Edits to a minibinder against 3-keto-5-aminohexanoate cleavage protein

The target is the 3-keto-5-aminohexanoate cleavage protein from a Chloroflexota bacterium.

Target sequence: MLIKACLNGSRRQEEHEALPLSPGALASDAIQCRQAGAGAVHIHARGMGGHETLEPDACAAAIEAIRDRCPGLPVGLTTGLWITGNSERRLALVERWTVLPDFASVNFSEAGTNELCTLLLAKGIEIEAGLGSVADARAFVDSGFVERCLRVLVEVEPGVPDPIRTAAIIGRVLEGSGIHLPRVQHGHDAAAWPLLEDALVHGYDARIGLEDTLLMPDGSRAPRNADLVAAAARLASAVVMHPPTLGQGSVGAV

Starting binder sequence: VSIRERIRVKERRLEFLAEKIREFIREILEDEEPSPEEFRRLIRAIQLYAFVYEEWENARRELRRQ

Co-folded model of the target and the binder:
Amino acid sequence: MLIKACLNGSRRQEEHEALPLSPGALASDAIQCRQAGAGAVHIHARGMGGHETLEPDACAAAIEAIRDRCPGLPVGLTTGLWITGNSERRLALVERWTVLPDFASVNFSEAGTNELCTLLLAKGIEIEAGLGSVADARAFVDSGFVERCLRVLVEVEPGVPDPIRTAAIIGRVLEGSGIHLPRVQHGHDAAAWPLLEDALVHGYDARIGLEDTLLMPDGSRAPRNADLVAAAARLASAVVMHPPTLGQGSVGAV
Amino acid sequence: VSIRERIRVKERRLEFLAEKIREFIREILEDEEPSPEEFRRLIRAIQLYAFVYEEWENARRELRRQ
């Protein structure tokens, strides 16, 4: 089972003193998260003043720092439309990427996803299809990219009244359309741990990190990303994904 | 966050997992031919419940020492 560490998201430094913004801080957190059990990381690159950016130089600096400290760890970038303000600027910036992430998340609620997915695939960047609603799932089903994505990312927005039900309905749309891609599932804030536990129960992959929650499973403040990942790994270890292999011909005699 | 508050958080997690277990049992009993995955989901939910239950018991034991 994959645990993806989501290191920073759109959070501001004031929200948590351990939030990694610089390439060096991202690299330090990435290696600690790998040691805690993460199989991939997801980041939002930051530029001048700590603002989110898709500028090639800022993305390259973050990716290179992580790869230098933690070779072989898959690195994912956001492509959030809010970062650029419009889809044409986003596409132009991504076109100029030369140090490429291993994967990129694409929100299927956003304008310009078809052109962005086409560009990412042409660059050899794998796609996580971000689905936050039934409408996003339907858009993804109709997109023509279903068989070309690395996985789906079922992500439930903050403030949704029933996050677990929302995730389940998204899944039913995908299953009803014959989509069997690997699934990473997560929620935000109060929904983060419930949706991670739901993912473990269903045998899905999961995501955790300061992007999604500042709290440990018991409600105490999370010290850093690695502590969130370690808690997720402990929960994952408690779950048997498959029955133990019994000895040959060993069945209950009685 | 106090030990009492952490205990209440664990209680909410247990309540959530208990509802999942009830739901999965209901689905299995209503399905004429339950799949192996339906049983695996139930087993995983029970395992996670047992893990959180042990953490809850340990936290309650710690509170009683105070």

All structures and outcomes here are computed predictions, not measurements, and real binding may differ.

1. Is the Arg44 to Tyr mutant predicted to bind better than its parent, the starting design? Result: No, it is far poorer. In the binder's second helix, Arg44 lies against target Val201 and Val239 and hydrogen bonds to the Val201 backbone. The mutant has no reliable pose, so it is only an inference that a rigid ring cannot replace this long, flexible side chain.

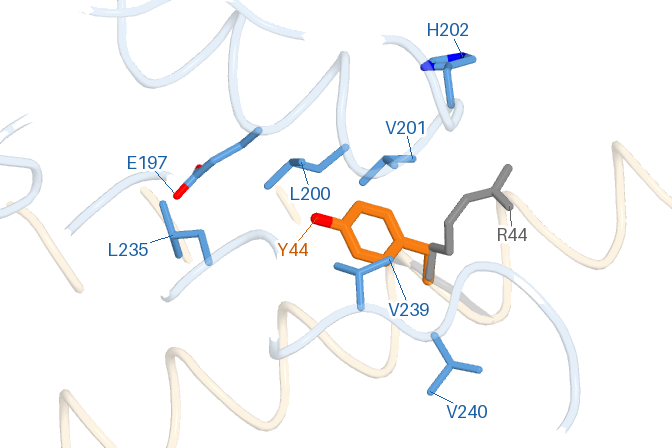
Arg44 to Tyr overlaid on the parent's pose, with the old side chain gray, the new one orange, and target residues including Val201 and Val239 blue. The close-ups each come from a single predicted structure, whose polar contacts are dashed; some don't hold up in repeat predictions, and the text doesn't count them.

2. What outcome for binding would you anticipate from Arg6 to Tyr? Result: A steep predicted decline. Arg6, in the binder's first helix, forms a salt bridge with Asp218 in a target loop. Neutral tyrosine cannot supply that charge, which may be why no dependable complex emerges.

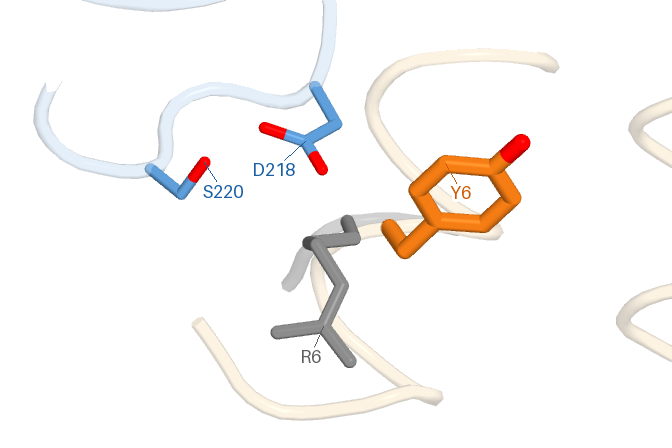
Arg6 to Tyr, with target Asp218 and Ser220.

3. Do Phe16 to Tyr and Arg44 to Met together hurt predicted binding? Result: Yes, badly. The first edit adds a hydroxyl to a ring that meets hydrophobic target Ile164, and the second removes a charged hydrogen bond donor. The mutant's placement is uncertain, and neither edit can be blamed alone.

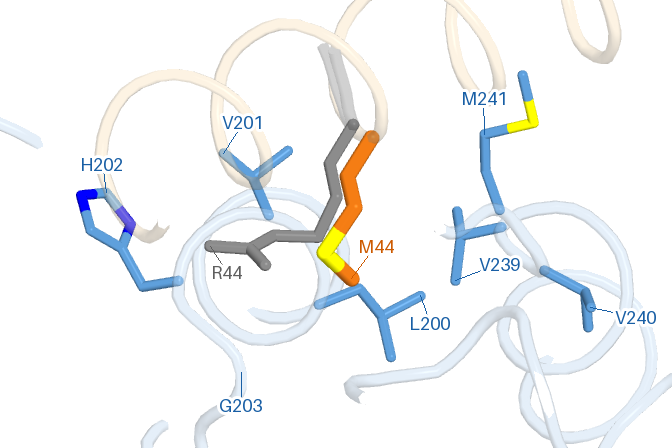
Arg44 to Met, with target Val201, Gly203 and Val239.

4. Is Arg13 to Tyr with Leu48 to Tyr a predicted upgrade or downgrade for binding? Result: A large downgrade. In the parent, Arg13 pairs with target Glu197, while Leu48 nestles against target Glu197, Leu235 and Val239. A lost salt bridge or crowding by the larger ring could be responsible, but there is no trustworthy pose to inspect.

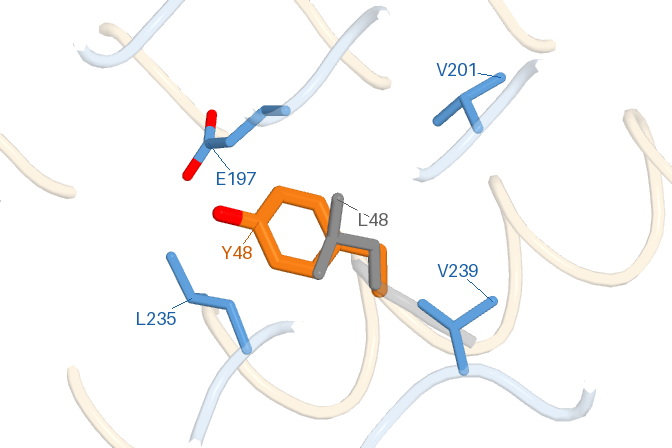
Leu48 to Tyr overlaid on the parent's pose, with target Glu197, Leu235 and Val239.

5. Is the Arg44 to Leu mutant expected to bind more strongly or more weakly than the parent? Result: Far more weakly. Leucine is hydrophobic, like nearby target Val201 and Val239, yet the binder finds no convincing placement. This suggests that arginine's reach or polar tip matters here.

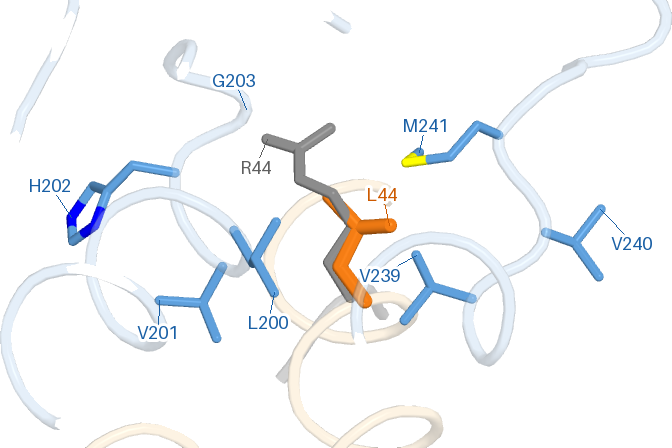
Arg44 to Leu, with target Val201, Val239 and Met241.

6. With Phe39 to His and Gln47 to Leu, is the modelled complex more or less stable? Result: More stable, and this mutant becomes the parent. Binder residue 47 trades its contact and backbone hydrogen bond with target Val240 for packing against Val239 and Met241, and binder Ile43 also reaches that methionine. Binder residue 39 has no consistent contact either way, so hydrophobic packing is the likely reason, though the edits are not tested separately.

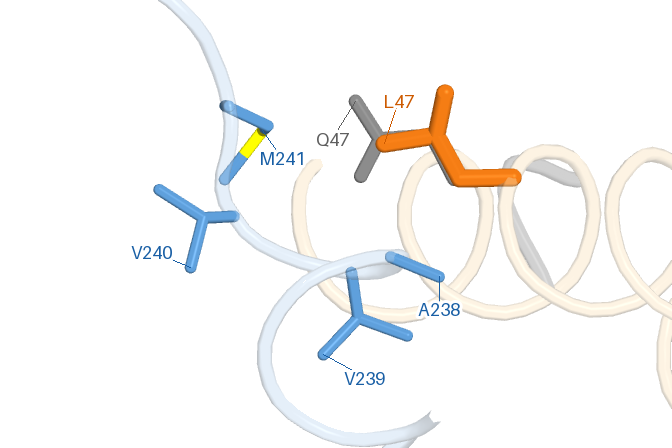
Gln47 to Leu, with target Val239, Val240 and Met241.

7. Could you check whether Arg41 to Asn gives a better predicted binder than the parent? Result: Yes, it does, and the edit is kept. Arg41 only grazes target Val201 and His202, whereas the shorter asparagine settles against His202. Binder Phe16, Phe24 and Arg44 gain contacts with target Pro194, His202 and Gly203, respectively. A closer fit seems to outweigh losing the binder's Arg44 hydrogen bond and the salt bridge from its Lys10 to target Asp218.

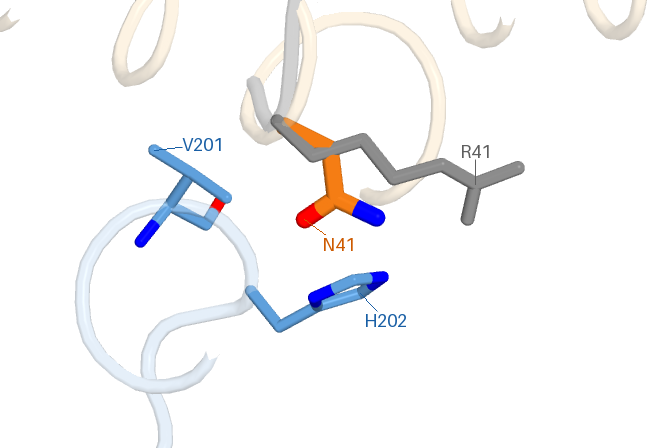
Arg41 to Asn, with target Val201 and His202.

8. What would you expect for binding from Leu47 to Lys plus Phe51 to Tyr? Result: Essentially no predicted change, so the parent stays. Lys47 keeps target Val239 and exchanges the Met241 contact for a hydrogen bond to the Val240 backbone. Tyr51 holds target Leu235 and Ala238 but loses Arg234. The gains and losses may cancel.

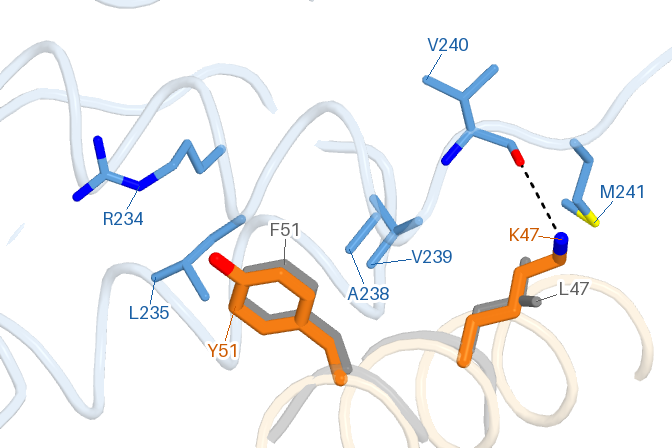
Leu47 to Lys and Phe51 to Tyr, with target Leu235, Ala238, Val239 and Val240.

9. Does Lys10 to Ile hurt predicted binding? Result: No, it helps, and the edit is carried forward. In the parent's first helix, Lys10 hardly reaches target Asp218, while isoleucine rests against it. Binder Val9 and Arg13 also gain target Gly219 and Pro217, respectively, suggesting that the helix sits more snugly along this loop.

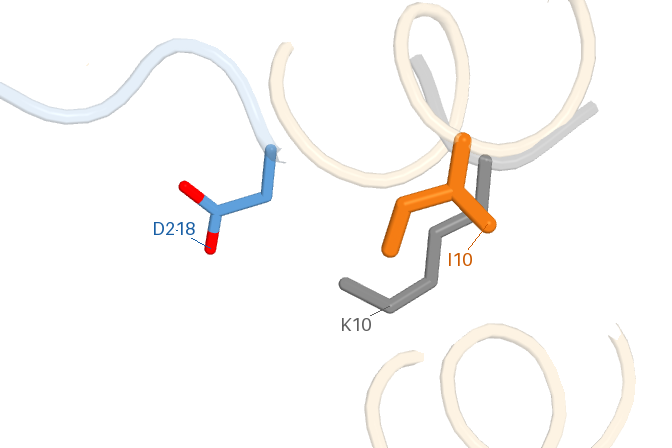
Lys10 to Ile, with target Asp218.

10. Does Val52 to Ala make the computed complex more or less stable? Result: Less stable. Val52, in the binder's second helix, only brushes target Glu197 and Leu235, and alanine makes no lasting contact. Binder Leu48 loses target Val201, while binder Arg44 regains its hydrogen bond but leaves target Gly203. The valine may therefore support its neighbours' packing.

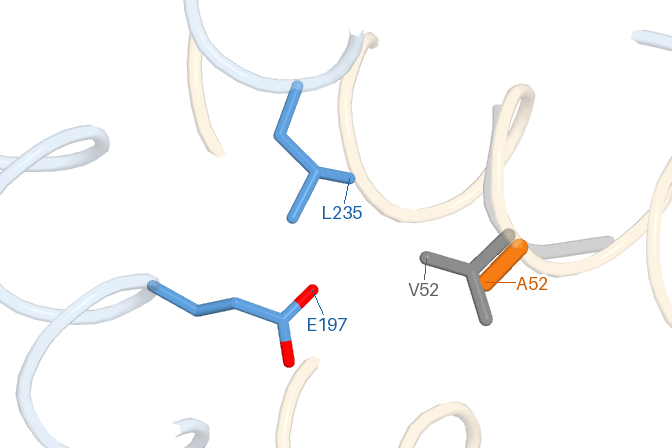
Val52 to Ala, with target Glu197 and Leu235.

11. Is the Arg44 to Ile mutant predicted to be a stronger or weaker binder than the parent? Result: Much weaker. Isoleucine retains target Val201 and Val239 but misses Gly203 and Met241. Binder Asn41 also loses target His202, and binder Leu48 loses target Val201. A short, branched side chain apparently cannot span this site.

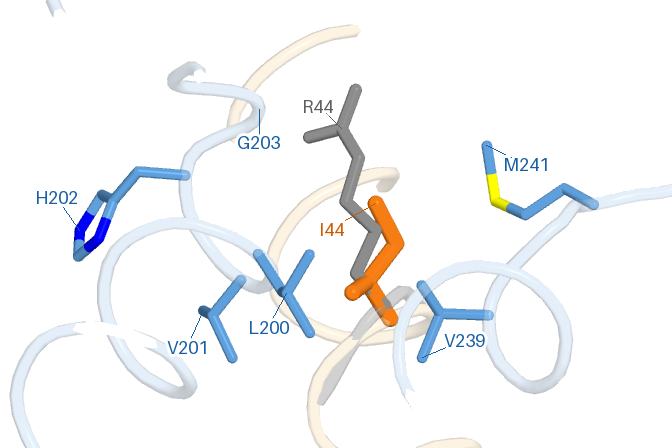
Arg44 to Ile, with target Val201, Gly203, Val239 and Met241.

12. If Ile10 to Arg and Leu47 to Tyr go in, does the modelled complex gain or lose stability? Result: It loses a great deal. Arg10 adds a salt bridge to target Asp218, and Tyr47 meets target Met241 instead of Val239. Binder Val9 loses target Gly219, and binder Arg40 loses target Met241. Either larger side chain might disturb the fit by more than the salt bridge repays.

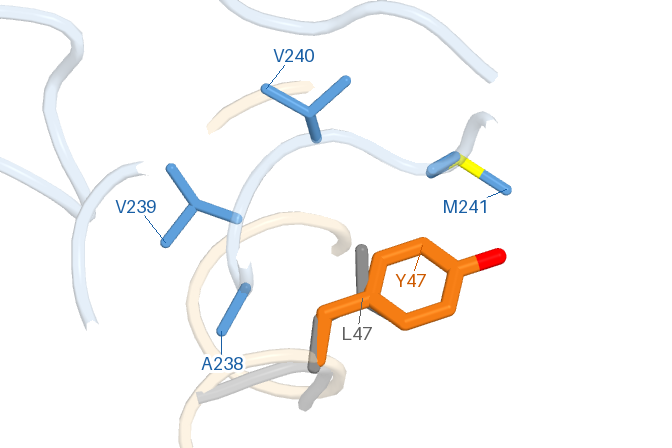
Leu47 to Tyr, with target Val239 and Met241.

13. Can you tell me whether Val9 to Asp with Phe16 to Ile is predicted to bind better than the parent? Result: No, it binds more poorly in the prediction. Asp9 loses target Gly219 and puts a negative charge beside target Asp218. Ile16 only skims target Ile164, where phenylalanine made firm contact. Repulsion and reduced packing are both plausible causes.

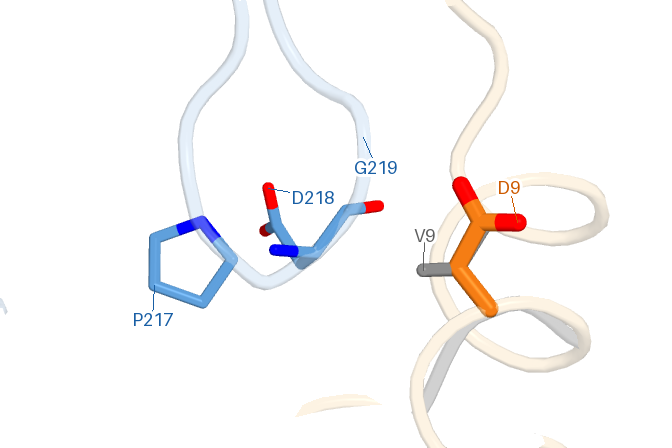
Val9 to Asp, with target Pro217, Asp218 and Gly219.

14. What effect on binding would you anticipate from Val9 to Thr? Result: Essentially none is predicted, and the parent stays. Threonine keeps target Asp218 but loses Gly219. Being uncharged and shaped like valine probably makes it an adequate substitute.

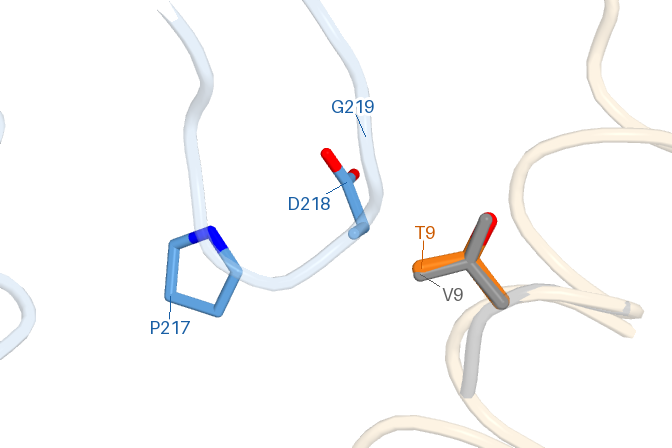
Val9 to Thr, with target Pro217, Asp218 and Gly219.

15. Does Pro36 to Glu hurt binding? Result: No, predicted binding is essentially unchanged, and the edit is not kept. Neither residue makes a persistent target contact from this spot in the binder's second helix, which likely explains the indifference.

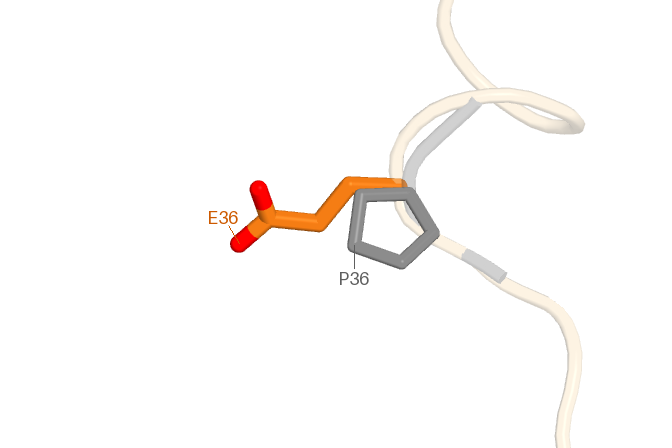
Pro36 to Glu, with no target residue near enough to draw.

16. For predicted binding, is Val1 to His an upgrade or a downgrade? Result: Neither; it is a sideways move, so Val1 stays. Both residues touch target Gly219 and Ser220, and histidine adds a hydrogen bond to the Gly219 backbone. At the binder's presumably mobile end, that bond may be worth little.

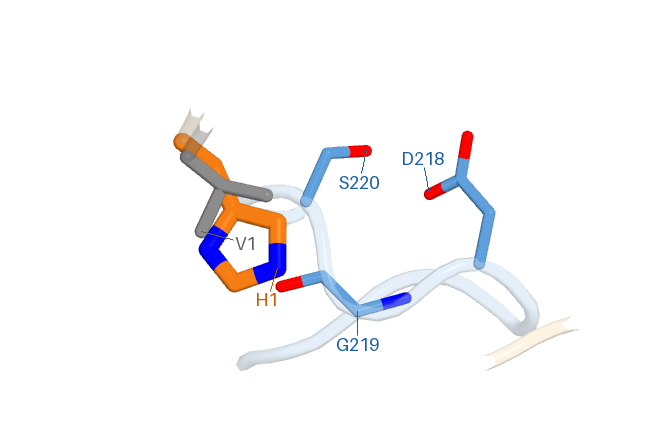
Val1 to His, with target Gly219 and Ser220.

17. Do Ile43 to Val and Arg44 to Trp make predicted binding stronger or weaker? Result: Weaker. Tryptophan keeps target Val201, Gly203 and Val239, adds Pro244 and hydrogen bonds to the Val239 backbone, while binder Arg40 bonds to the backbone of target His202. However, binder residues 40, 43 and 44 all lose target Met241. Uncovering that methionine may be the cost, though neither edit is isolated.

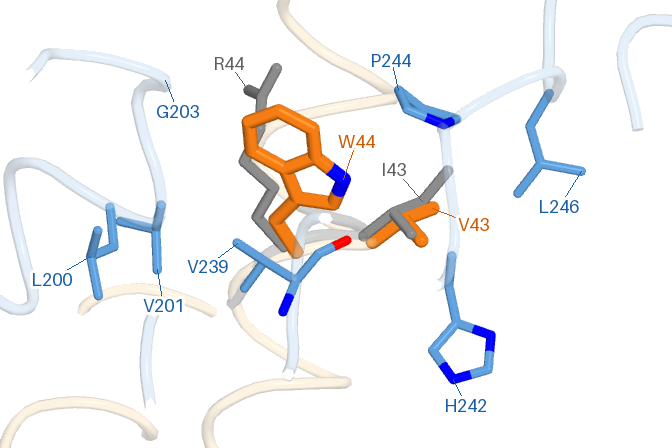
Ile43 to Val and Arg44 to Trp, with target Val201, Gly203, Val239 and Pro244.

18. With Phe24 to Leu and Phe51 to Tyr, is the complex expected to be more or less stable? Result: About equally stable, so the parent stays. The smaller Leu24 loses target His202 and scarcely meets Val201, and Tyr51 again loses target Arg234. Binder Lys20 gains target Val201 as binder Leu48 loses it, perhaps offering some compensation.

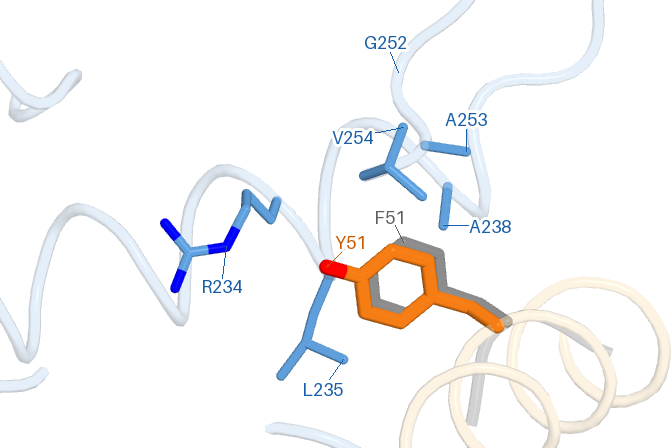
Phe51 to Tyr, with target Arg234, Leu235 and Ala238.

The best design overall carries Phe39 to His, Gln47 to Leu, Arg41 to Asn and Lys10 to Ile. Its interface is confidently modelled, and it is predicted to bind far better than the start.

Final binder sequence: VSIRERIRVIERRLEFLAEKIREFIREILEDEEPSPEEHRNLIRAILLYAFVYEEWENARRELRRQ

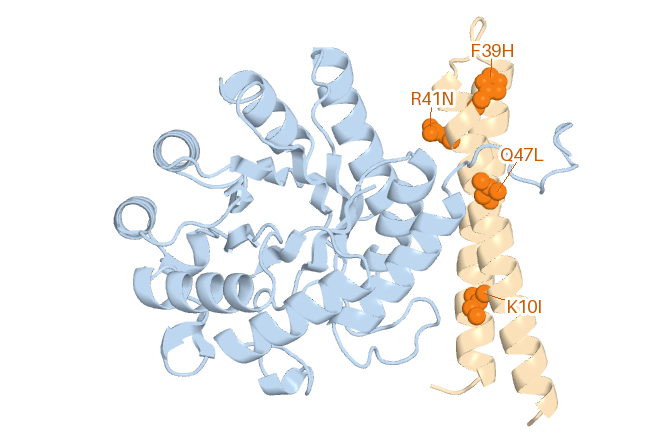
The final complex, with the target pale blue, the binder pale orange and the side chains that differ from the start as orange spheres.

On the binder's first helix, the predictions favor positive charges at Arg6, Arg13 and Lys20, facing target Asp218, Glu197 and Asp198, although only Arg6 is tested alone. They also favor uncharged, branched residues at binder positions 9 and 10 along the target's Asp218 loop, and the best design keeps Phe16 against target Ile164.

On the second helix, they favor a compact Asn41 against target His202 and aliphatic side chains at binder positions 43, 47, 48 and 52, around the target patch formed by Val201, Leu235, Val239 and Met241. Binder position 51 appears to accept Phe or Tyr. The clearest preference is for the binder's long Arg44, since every mutant replacing it fares worse. The predictions also argue against shrinking binder Val52 and, less certainly because the edits come in pairs, against an acid at position 9 or tyrosine at 47 or 48. Across these mutants, predicted gains accompany closer packing, while an extra hydrogen bond or salt bridge is no guarantee of improvement.